# A nanobody against ribonuclease VapC

The binder covers a mostly helical surface of ribonuclease VapC from Actinomycetes, where aromatic and small hydrophobic side chains lie among charged ones and adjoining loops. It is a 112-residue nanobody.

Target sequence: MIVVGDTSGLVAAFNPADEEHSRARAVLQEAALTVLSPLVLLEIEHVTTRNINRDAAYAVNDWLLAQERGGRIAIAEVTAEVLRVARQVQRRYAALKLDLTDATNVALAERYETADILTLDRRDFRAVAPLTAHDAFRVLPDDF

Starting nanobody: EVQLVESGGGLVQAGGSLRLSCVASGIDFNMVFLAWYRQPPGNERDWVATIYRSRPTYADSVKGRFTVSRDNAKNTLYLQMNSLEPEDTATYYCWDFENDIWGQGTLVTVSS

Modelled complex:
């Protein structure tokens, strides 16, 4: 499966003190490809630094780049074209007040033709329809 | 097959010292990121110390008292604990980030 990685799900996968750690890590292990945006990468660094320390954040960065070299992770290109799609998602779901990172994940899910999202932010991704032909996002790890 | 084994815990009086060891069996240690966590009785696991390559970092509560180190040739992570306080009472765990594995833990009890 191809999975789009959201900040909350990936942070849980990298923080062994998180209650969801084992379940989030299992999604990374099951996925043939995990896709994340540079916006998610920056947010992971901020959250990991706060939750653990800067050295932990650097280790996560190094690990993600090693997985990208090995073909298990894609760090997606976020062009103006992708951001225009993300803005359309933000306008369509204005009441949810989606941040740009969440809306970019919706756009990347379309680009990679997947409805699988690794996230703990269940409410937002339950409310947003995929831009693909899928009826709903599969919100992992919950929907396993 | 793959395991981390902590040892060196025990009962010690406040102001005392202990050295904990964490030995990998079944695989080589990952050399990038290793950590010590602790779980006080009835509480969640808390971060204690990290070693990233050769650079240690510590939680504020243990700075100046604890020293983390590793011996990659022996697949061993160490935690030297000095000036122990009753608040340091916990089960201590080592964690390898790359392999996402924990040991069974070693209990440290610090008495008044």
């Amino acid at each position: 499966m191809i999975v789009v990685g959201d900040t909350s799900g990936l942070v849980a996968a990298f923080n062994p003190a998180d209650e969801e750690h084992s379940r989030a890590r299992a999604v990374l292990q099951e996925a043939a490809l995990t896709v994340l945006s540079p916006l998610v990468l920056l947010e992971i660094e901020h959250v990991t630094t706060r939750n653990i320390n800067r050295d932990a954040a650097y280790a996560v960065n190094d690990w993600l780049l090693a997985q990208e070299r090995g073909g298990r992770i894609a760090i997606a290109e976020v062009t103006a074209e992708v951001l225009r799609v993300a803005r359309q998602v933000q306008r369509r779901y204005a009441a949810l007040k989606l941040d740009l990172t969440d809306a970019t994940n919706v756009a990347l899910a379309e680009r990679y033709e997947t409805a699988d999202i690794l996230t703990l932010d269940r409410r937002d991704f339950r409310a947003v329809a995929p831009l693909t032909a899928h009826d709903a996002f599969r919100v992992l790890p919950d929907d396993f | 097959e793959v395991q981390l084994v902590e040892s060196g815990g025990g009962l010690v009086q406040a102001g005392g010292s202990l050295r904990l060891s964490c030995v990998a069996s079944g695989i080589d240690f990952n050399m990038v990121f290793l950590a010590w966590y602790r779980q006080p009785p009835g509480n969640e696991r808390d971060w204690v110390a990290t070693i990233y390559r050769s650079r240690p970092t510590y939680a504020d509560s243990v700075k100046g008292r604890f020293t983390v180190s590793r011996d990659n040739a022996k697949n061993t992570l160490y935690l030297q604990m000095n000036s122990l306080e009753p608040e340091d009472t916990a089960t201590y765990y080592c964690w390898d980030f790359e392999n996402d594995i924990w040991g069974q833990g070693t209990l440290v009890t610090v008495s008044s």

All structures and outcomes here come from computer predictions, not measurements. Numbering is sequential along each chain rather than following an antibody scheme. Every mutation is in the binder, and each trial modifies the running best and is compared with it.

## Trial 1: tyrosine 52 to leucine, glutamate 98 to methionine

The pair ranks worse. In the starting design, CDR2's Tyr52 lies against the target's Asp55, Tyr58 and Ala59 and hydrogen-bonds to its Asp62, while CDR3's Glu98 rests on target Trp63. Leucine cannot make that hydrogen bond, but the mutant has no reliable placement, so the cause is uncertain.

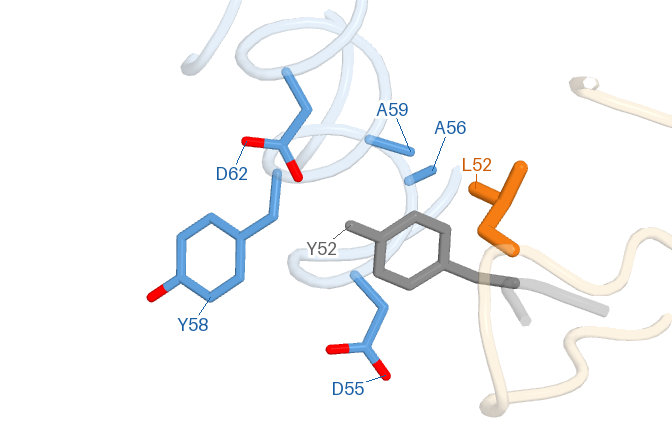
Tyrosine 52 to leucine, with the old side chain gray, the new one orange, and target residues including Tyr58 and Asp62 blue. Each close-up shows one of several predicted models, with close polar atoms joined by dashes; only those that persist from model to model count as bonds in the text.

## Trial 2: threonine 57 to alanine, phenylalanine 97 to leucine, glutamate 98 to aspartate

This set is predicted to be helpful and becomes the running best. The nanobody shifts, and CDR2 position 57 moves from target Asn53 to Asp55. In CDR3, Leu97 keeps phenylalanine's contact with target Trp63 and backbone hydrogen bond to Arg25, but loses Phe14 and Val60. Asp98 hydrogen-bonds to target Trp63 and, through backbone, to Arg25.

Elsewhere, the binder's Phe33 reaches target Trp63, and the binder's Tyr58 gains a backbone hydrogen bond to target Asn53. Three smaller side chains may allow a better fit, though none can be credited alone.

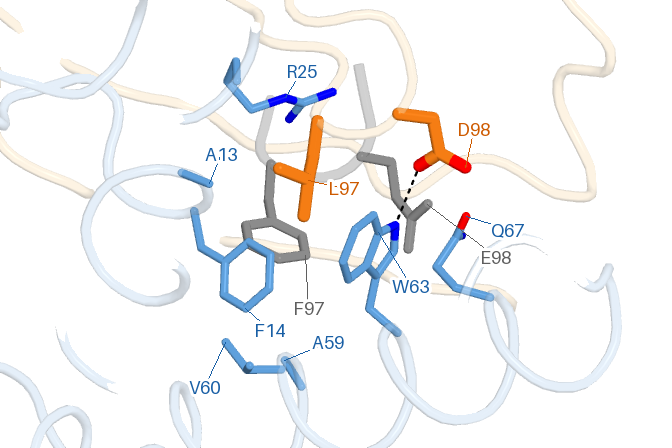
Phenylalanine 97 to leucine and glutamate 98 to aspartate, with target Phe14, Arg25 and Trp63.

## Trial 3: tyrosine 52 to phenylalanine, asparagine 99 to tryptophan, aspartate 100 to glycine

The design ranks far worse. Tyr52 now lies against target Asp62 and Ala66, Asn99 only grazes the target, and Asp100 hydrogen-bonds to target His21 and leans on Arg25. Glycine removes that polar side chain, a plausible cost, but the mutant cannot be placed with confidence.

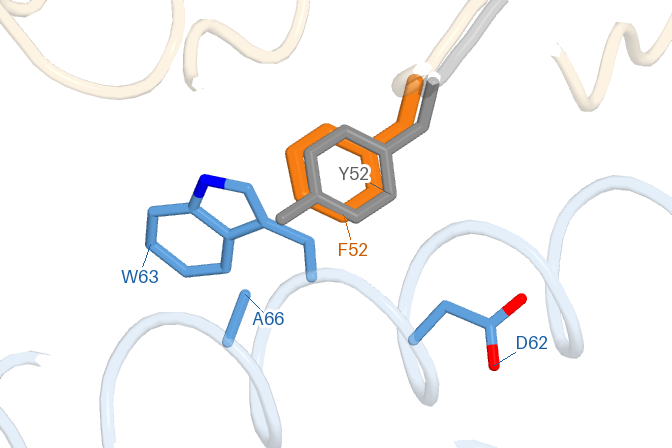
Tyrosine 52 to phenylalanine, with target Asp62, Trp63 and Ala66.

## Trial 4: alanine 57 to phenylalanine, tyrosine 58 to asparagine, leucine 97 to tryptophan

Predicted affinity is much lower. In the running best, the binder's Ala57, Tyr58 and Leu97 meet target Asp55, Asn53 and Trp63, respectively. Large rings at 57 and 97 may crowd the interface, although no dependable pose emerges to show it.

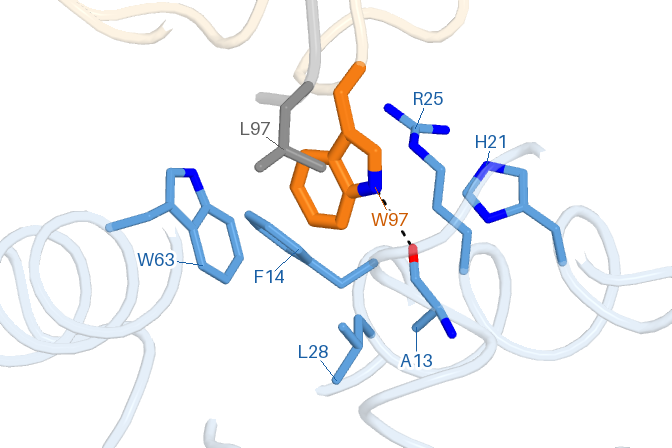
Leucine 97 to tryptophan, with target Phe14, His21, Arg25 and Trp63.

## Trial 5: valine 32 to glutamate, arginine 53 to glutamate, asparagine 99 to arginine

The result is superior by the score, and all three mutations carry forward. CDR1 position 32 has no lasting contact either way, and position 99 still only brushes target Arg25 and Gln29. Binder Arg53 sat near the like-charged target Arg69, but Glu53 sits near the like-charged target Asp62. One possible repulsion replaces another, so the contacts leave the gain unexplained.

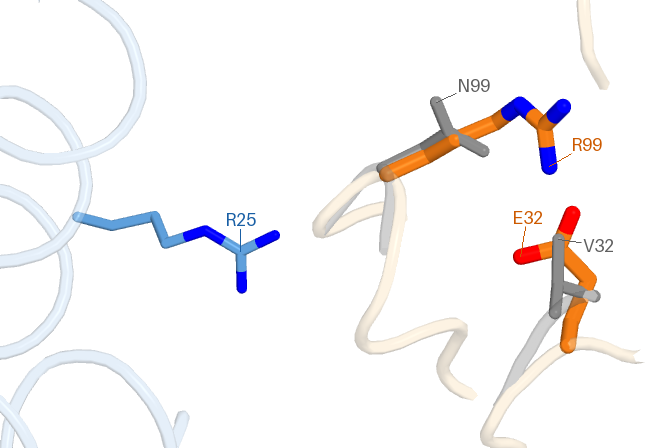
Asparagine 99 to arginine and valine 32 to glutamate, with target Arg25.

## Trial 6: phenylalanine 33 to methionine, arginine 55 to tyrosine, aspartate 100 to leucine

These mutations are predicted to be very harmful. Phe33 covered the target's hydrophobic Ala59, Val60 and Trp63, CDR2's Arg55 formed a salt bridge with target Asp62, and Asp100 hydrogen-bonded to target His21. The nanobody now binds differently in the model, with Met33 on target Phe14, Arg25 and Trp63, Tyr55 on Arg72, and Leu100 on Ile52. Losing two polar anchors and a ring together may unseat the original arrangement.

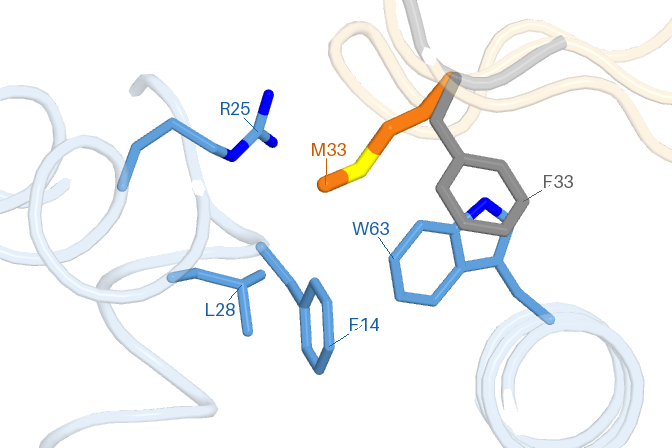
Phenylalanine 33 to methionine, with target Phe14, Arg25 and Trp63 and the old binder overlaid on the new pose.

## Trial 7: tyrosine 52 to phenylalanine, arginine 55 to leucine, tryptophan 95 to tyrosine

The variant scores far below the running best. As the pose shifts, position 52 trades target Asp62 for Phe14, and Leu55 moves to target Trp63 and Arg72 with no charge for a salt bridge. CDR3's Trp95 rested on target Pro16, a common pairing of aromatic and proline rings, whereas Tyr95 makes only glancing contacts elsewhere. Any of these losses could contribute.

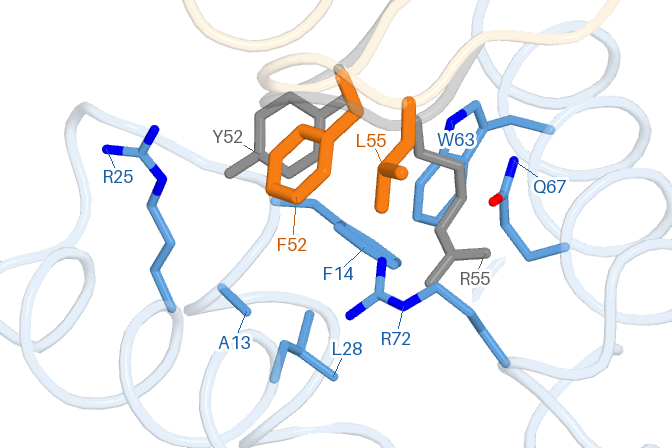
Tyrosine 52 to phenylalanine and arginine 55 to leucine, with target Phe14, Trp63 and Arg72 and the old binder overlaid on the new pose.

## Trial 8: asparagine 30 to aspartate, aspartate 98 to glutamate

This pair is inferior by the score. CDR1 position 30 makes no stable contact in either form. The longer Glu98 gains a salt bridge with target Arg72 but gives up aspartate's packing and hydrogen bond with Trp63. The new charge pair may not repay that loss.

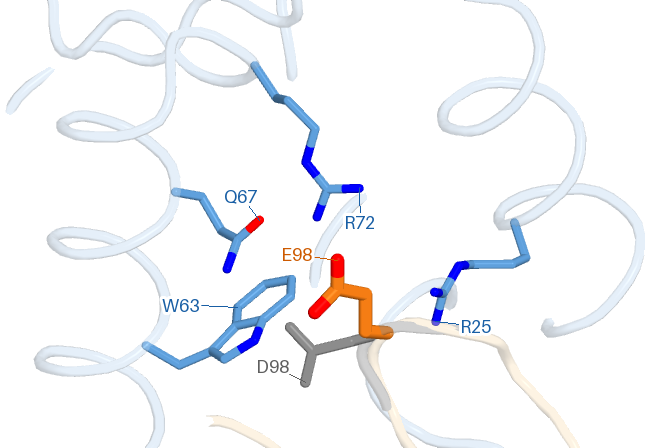
Aspartate 98 to glutamate, with target Arg25, Trp63 and Arg72.

## Trial 9: phenylalanine 33 to glycine, arginine 55 to isoleucine, aspartate 98 to tyrosine

Predicted affinity is lower. Gly33 and Ile55 make no lasting target contact, so both the hydrophobic cover and the salt bridge to target Asp62 disappear. Tyr98 lies against target Trp63 and Gln67 but loses the hydrogen bond to Trp63. The two vacated sites are plausible causes.

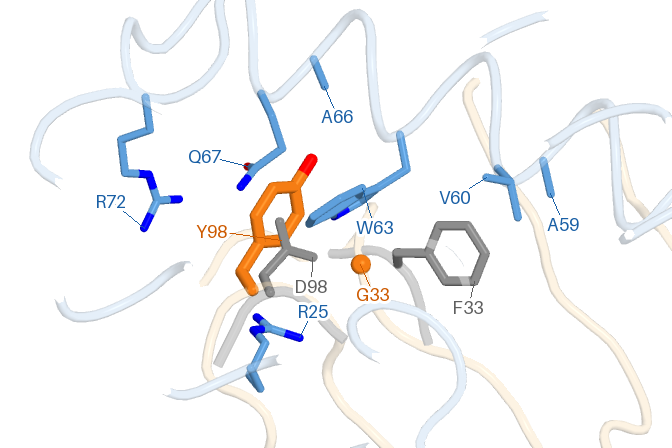
Aspartate 98 to tyrosine and phenylalanine 33 to glycine, with target Ala59, Val60, Trp63 and Gln67.

## Trial 10: serine 54 to glutamate, proline 56 to arginine

The design ranks better and takes over as the running best. In CDR2, position 54 stays clear of the target and position 56 only skims target Asp55, before and after. Replacing proline could relax the loop, but direct contacts do not account for the improvement.

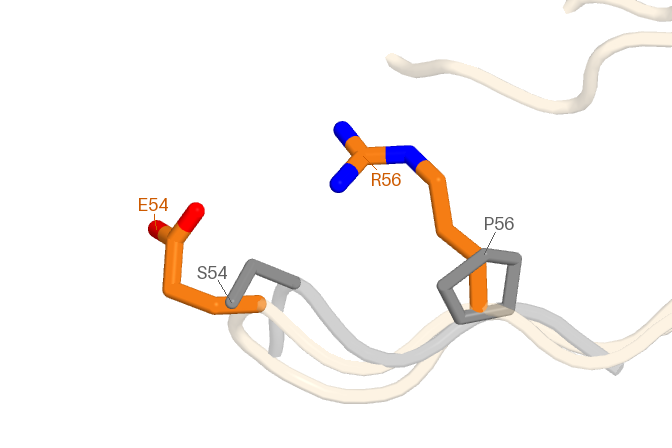
Proline 56 to arginine and serine 54 to glutamate, with no target residue near enough to draw.

## Trial 11: phenylalanine 29 to serine, phenylalanine 33 to tyrosine, aspartate 98 to glutamate

Together these score far below the running best. CDR1 position 29 has no persistent target contact, and Tyr33 touches the same residues as Phe33. In the running best, Asp98 now also forms a salt bridge with target Arg72. Glu98 loses it while keeping its hydrogen bonds, a modest change for so large a drop.

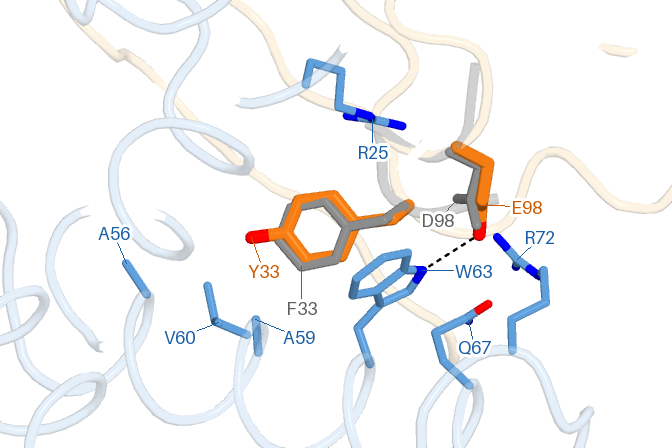
Phenylalanine 33 to tyrosine and aspartate 98 to glutamate, with target Ala59, Val60, Trp63 and Arg72.

## Trial 12: alanine 59 to asparagine, aspartate 98 to tyrosine, arginine 99 to tyrosine

The set is predicted to be harmless, ranking about level, and is not kept. Binder positions 59 (CDR2) and 99 have little contact either way. Tyr98 loses the hydrogen bond to target Trp63 and the salt bridge to Arg72, but lies against Trp63 and Gln67, which may compensate. Binder Arg55 switches its salt bridge from target Asp62 to Asp55. Aspartate at 98 is therefore not indispensable in this combination.

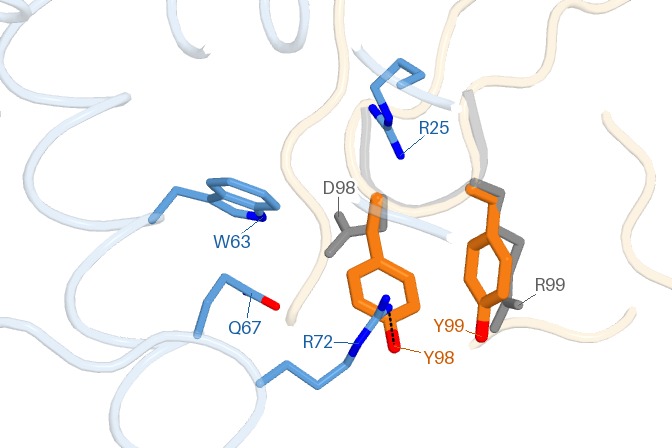
Aspartate 98 to tyrosine and arginine 99 to tyrosine, with target Arg25, Trp63, Gln67 and Arg72.

## Trial 13: phenylalanine 33 to asparagine, threonine 50 to leucine, alanine 57 to isoleucine

This combination ranks far worse. The small, polar Asn33 no longer holds the hydrophobic patch. CDR2 position 50 still just grazes target Ala59, and Ile57 keeps alanine's contacts with target Asp55 and Ala56. Binder Arg55 also loses target Tyr58, and Leu97 loses a contact it had gained with target Phe14. The missing ring is a likely cause, though added bulk may contribute.

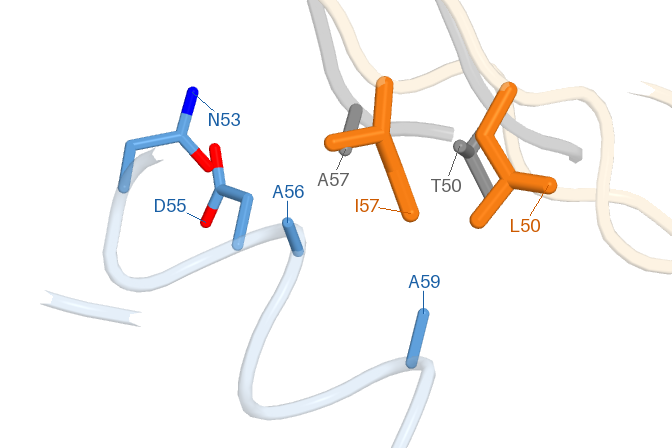
Alanine 57 to isoleucine and threonine 50 to leucine, with target Asn53, Asp55, Ala56 and Ala59.

## Trial 14: arginine 55 to tryptophan, tryptophan 95 to isoleucine, aspartate 98 to valine

Predicted affinity is far lower. In a different pose, Trp55 lies on target Asp62, Trp63 and Ala66, Ile95 leaves target Pro16, and Val98 moves to target Asn15, Pro16 and Ile52. Both salt bridges are gone, suggesting that hydrophobic contact alone does not hold the nanobody in its former position.

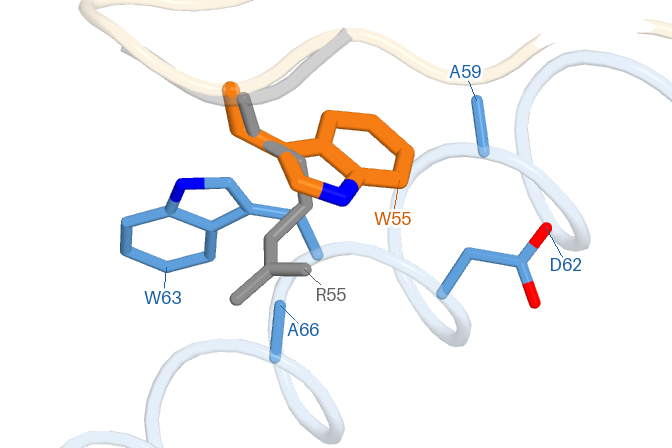
Arginine 55 to tryptophan, with target Asp62, Trp63 and Ala66 and the old binder overlaid on the new pose.

## Trial 15: phenylalanine 33 to tyrosine, aspartate 98 to glutamate

The pair is far inferior by the score, so trial 11's drop does not require its mutation at 29. Tyr33 again keeps phenylalanine's contacts, while Glu98 retains only the backbone hydrogen bond to target Arg25. Glutamate at 98 accompanied a smaller loss in trial 8, on an earlier design, hinting that a hydroxyl at 33 suits the hydrophobic patch poorly.

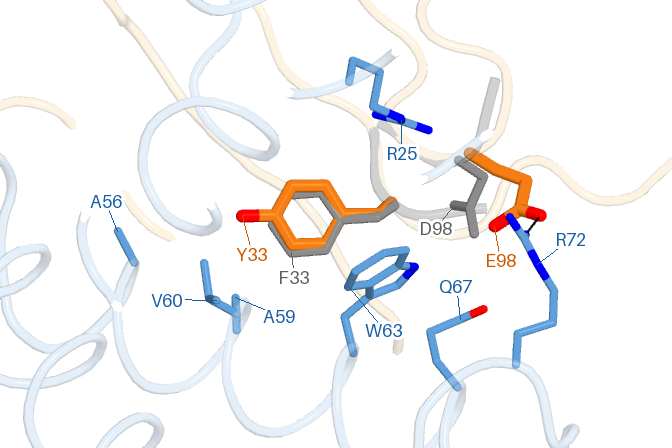
Phenylalanine 33 to tyrosine and aspartate 98 to glutamate, with target Arg25, Val60, Trp63 and Arg72.

## The final design

The overall best comes from trial 10 and includes the mutations of trials 2 and 5. It ranks far better than the start, and its predicted interface is moderately confident.

Final nanobody: EVQLVESGGGLVQAGGSLRLSCVASGIDFNMEFLAWYRQPPGNERDWVATIYEERRAYADSVKGRFTVSRDNAKNTLYLQMNSLEPEDTATYYCWDLDRDIWGQGTLVTVSS

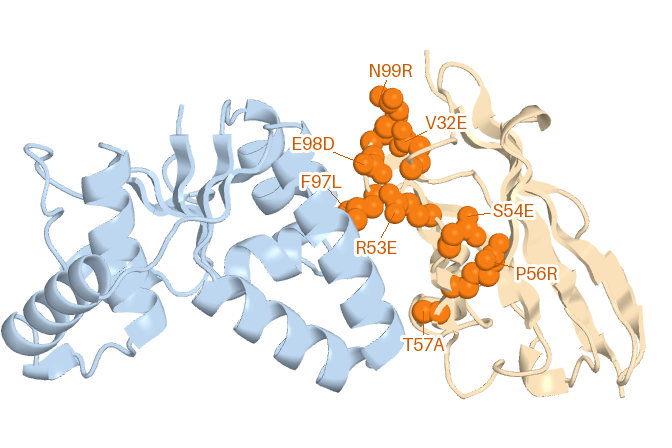
The final complex, with the target pale blue, the binder pale orange, and side chains that differ from the start as orange spheres.

## What this target wants

The predictions favor hydrophobic packing around target Trp63, with binder Phe33 covering it along with Ala59 and Val60, Leu97 bridging it and Phe14, and Tyr52 lying across it and Asp62. Aromatic residues also cover the edges: binder Tyr37, Trp95 and Trp102 surround target Pro16, and framework Trp47 meets target Ile52, Asn53 and Ala56.

Charged side chains complete the modelled interface. Binder Arg55 pairs with target Asp62, Asp100 meets His21 and Arg25, and Asp98 engages Arg25, Trp63 and Arg72, although tyrosine at 98 is tolerated in one combination.

The predictions disfavor designs that replace Phe33, Tyr52 or Trp95, remove the charge at 55 or 100, enlarge Ala57, or return glutamate to 98. Because every trial combines mutations, these preferences are inferences. Peripheral positions also deserve attention, since two of the three gains come with no clear new contact at the mutated sites.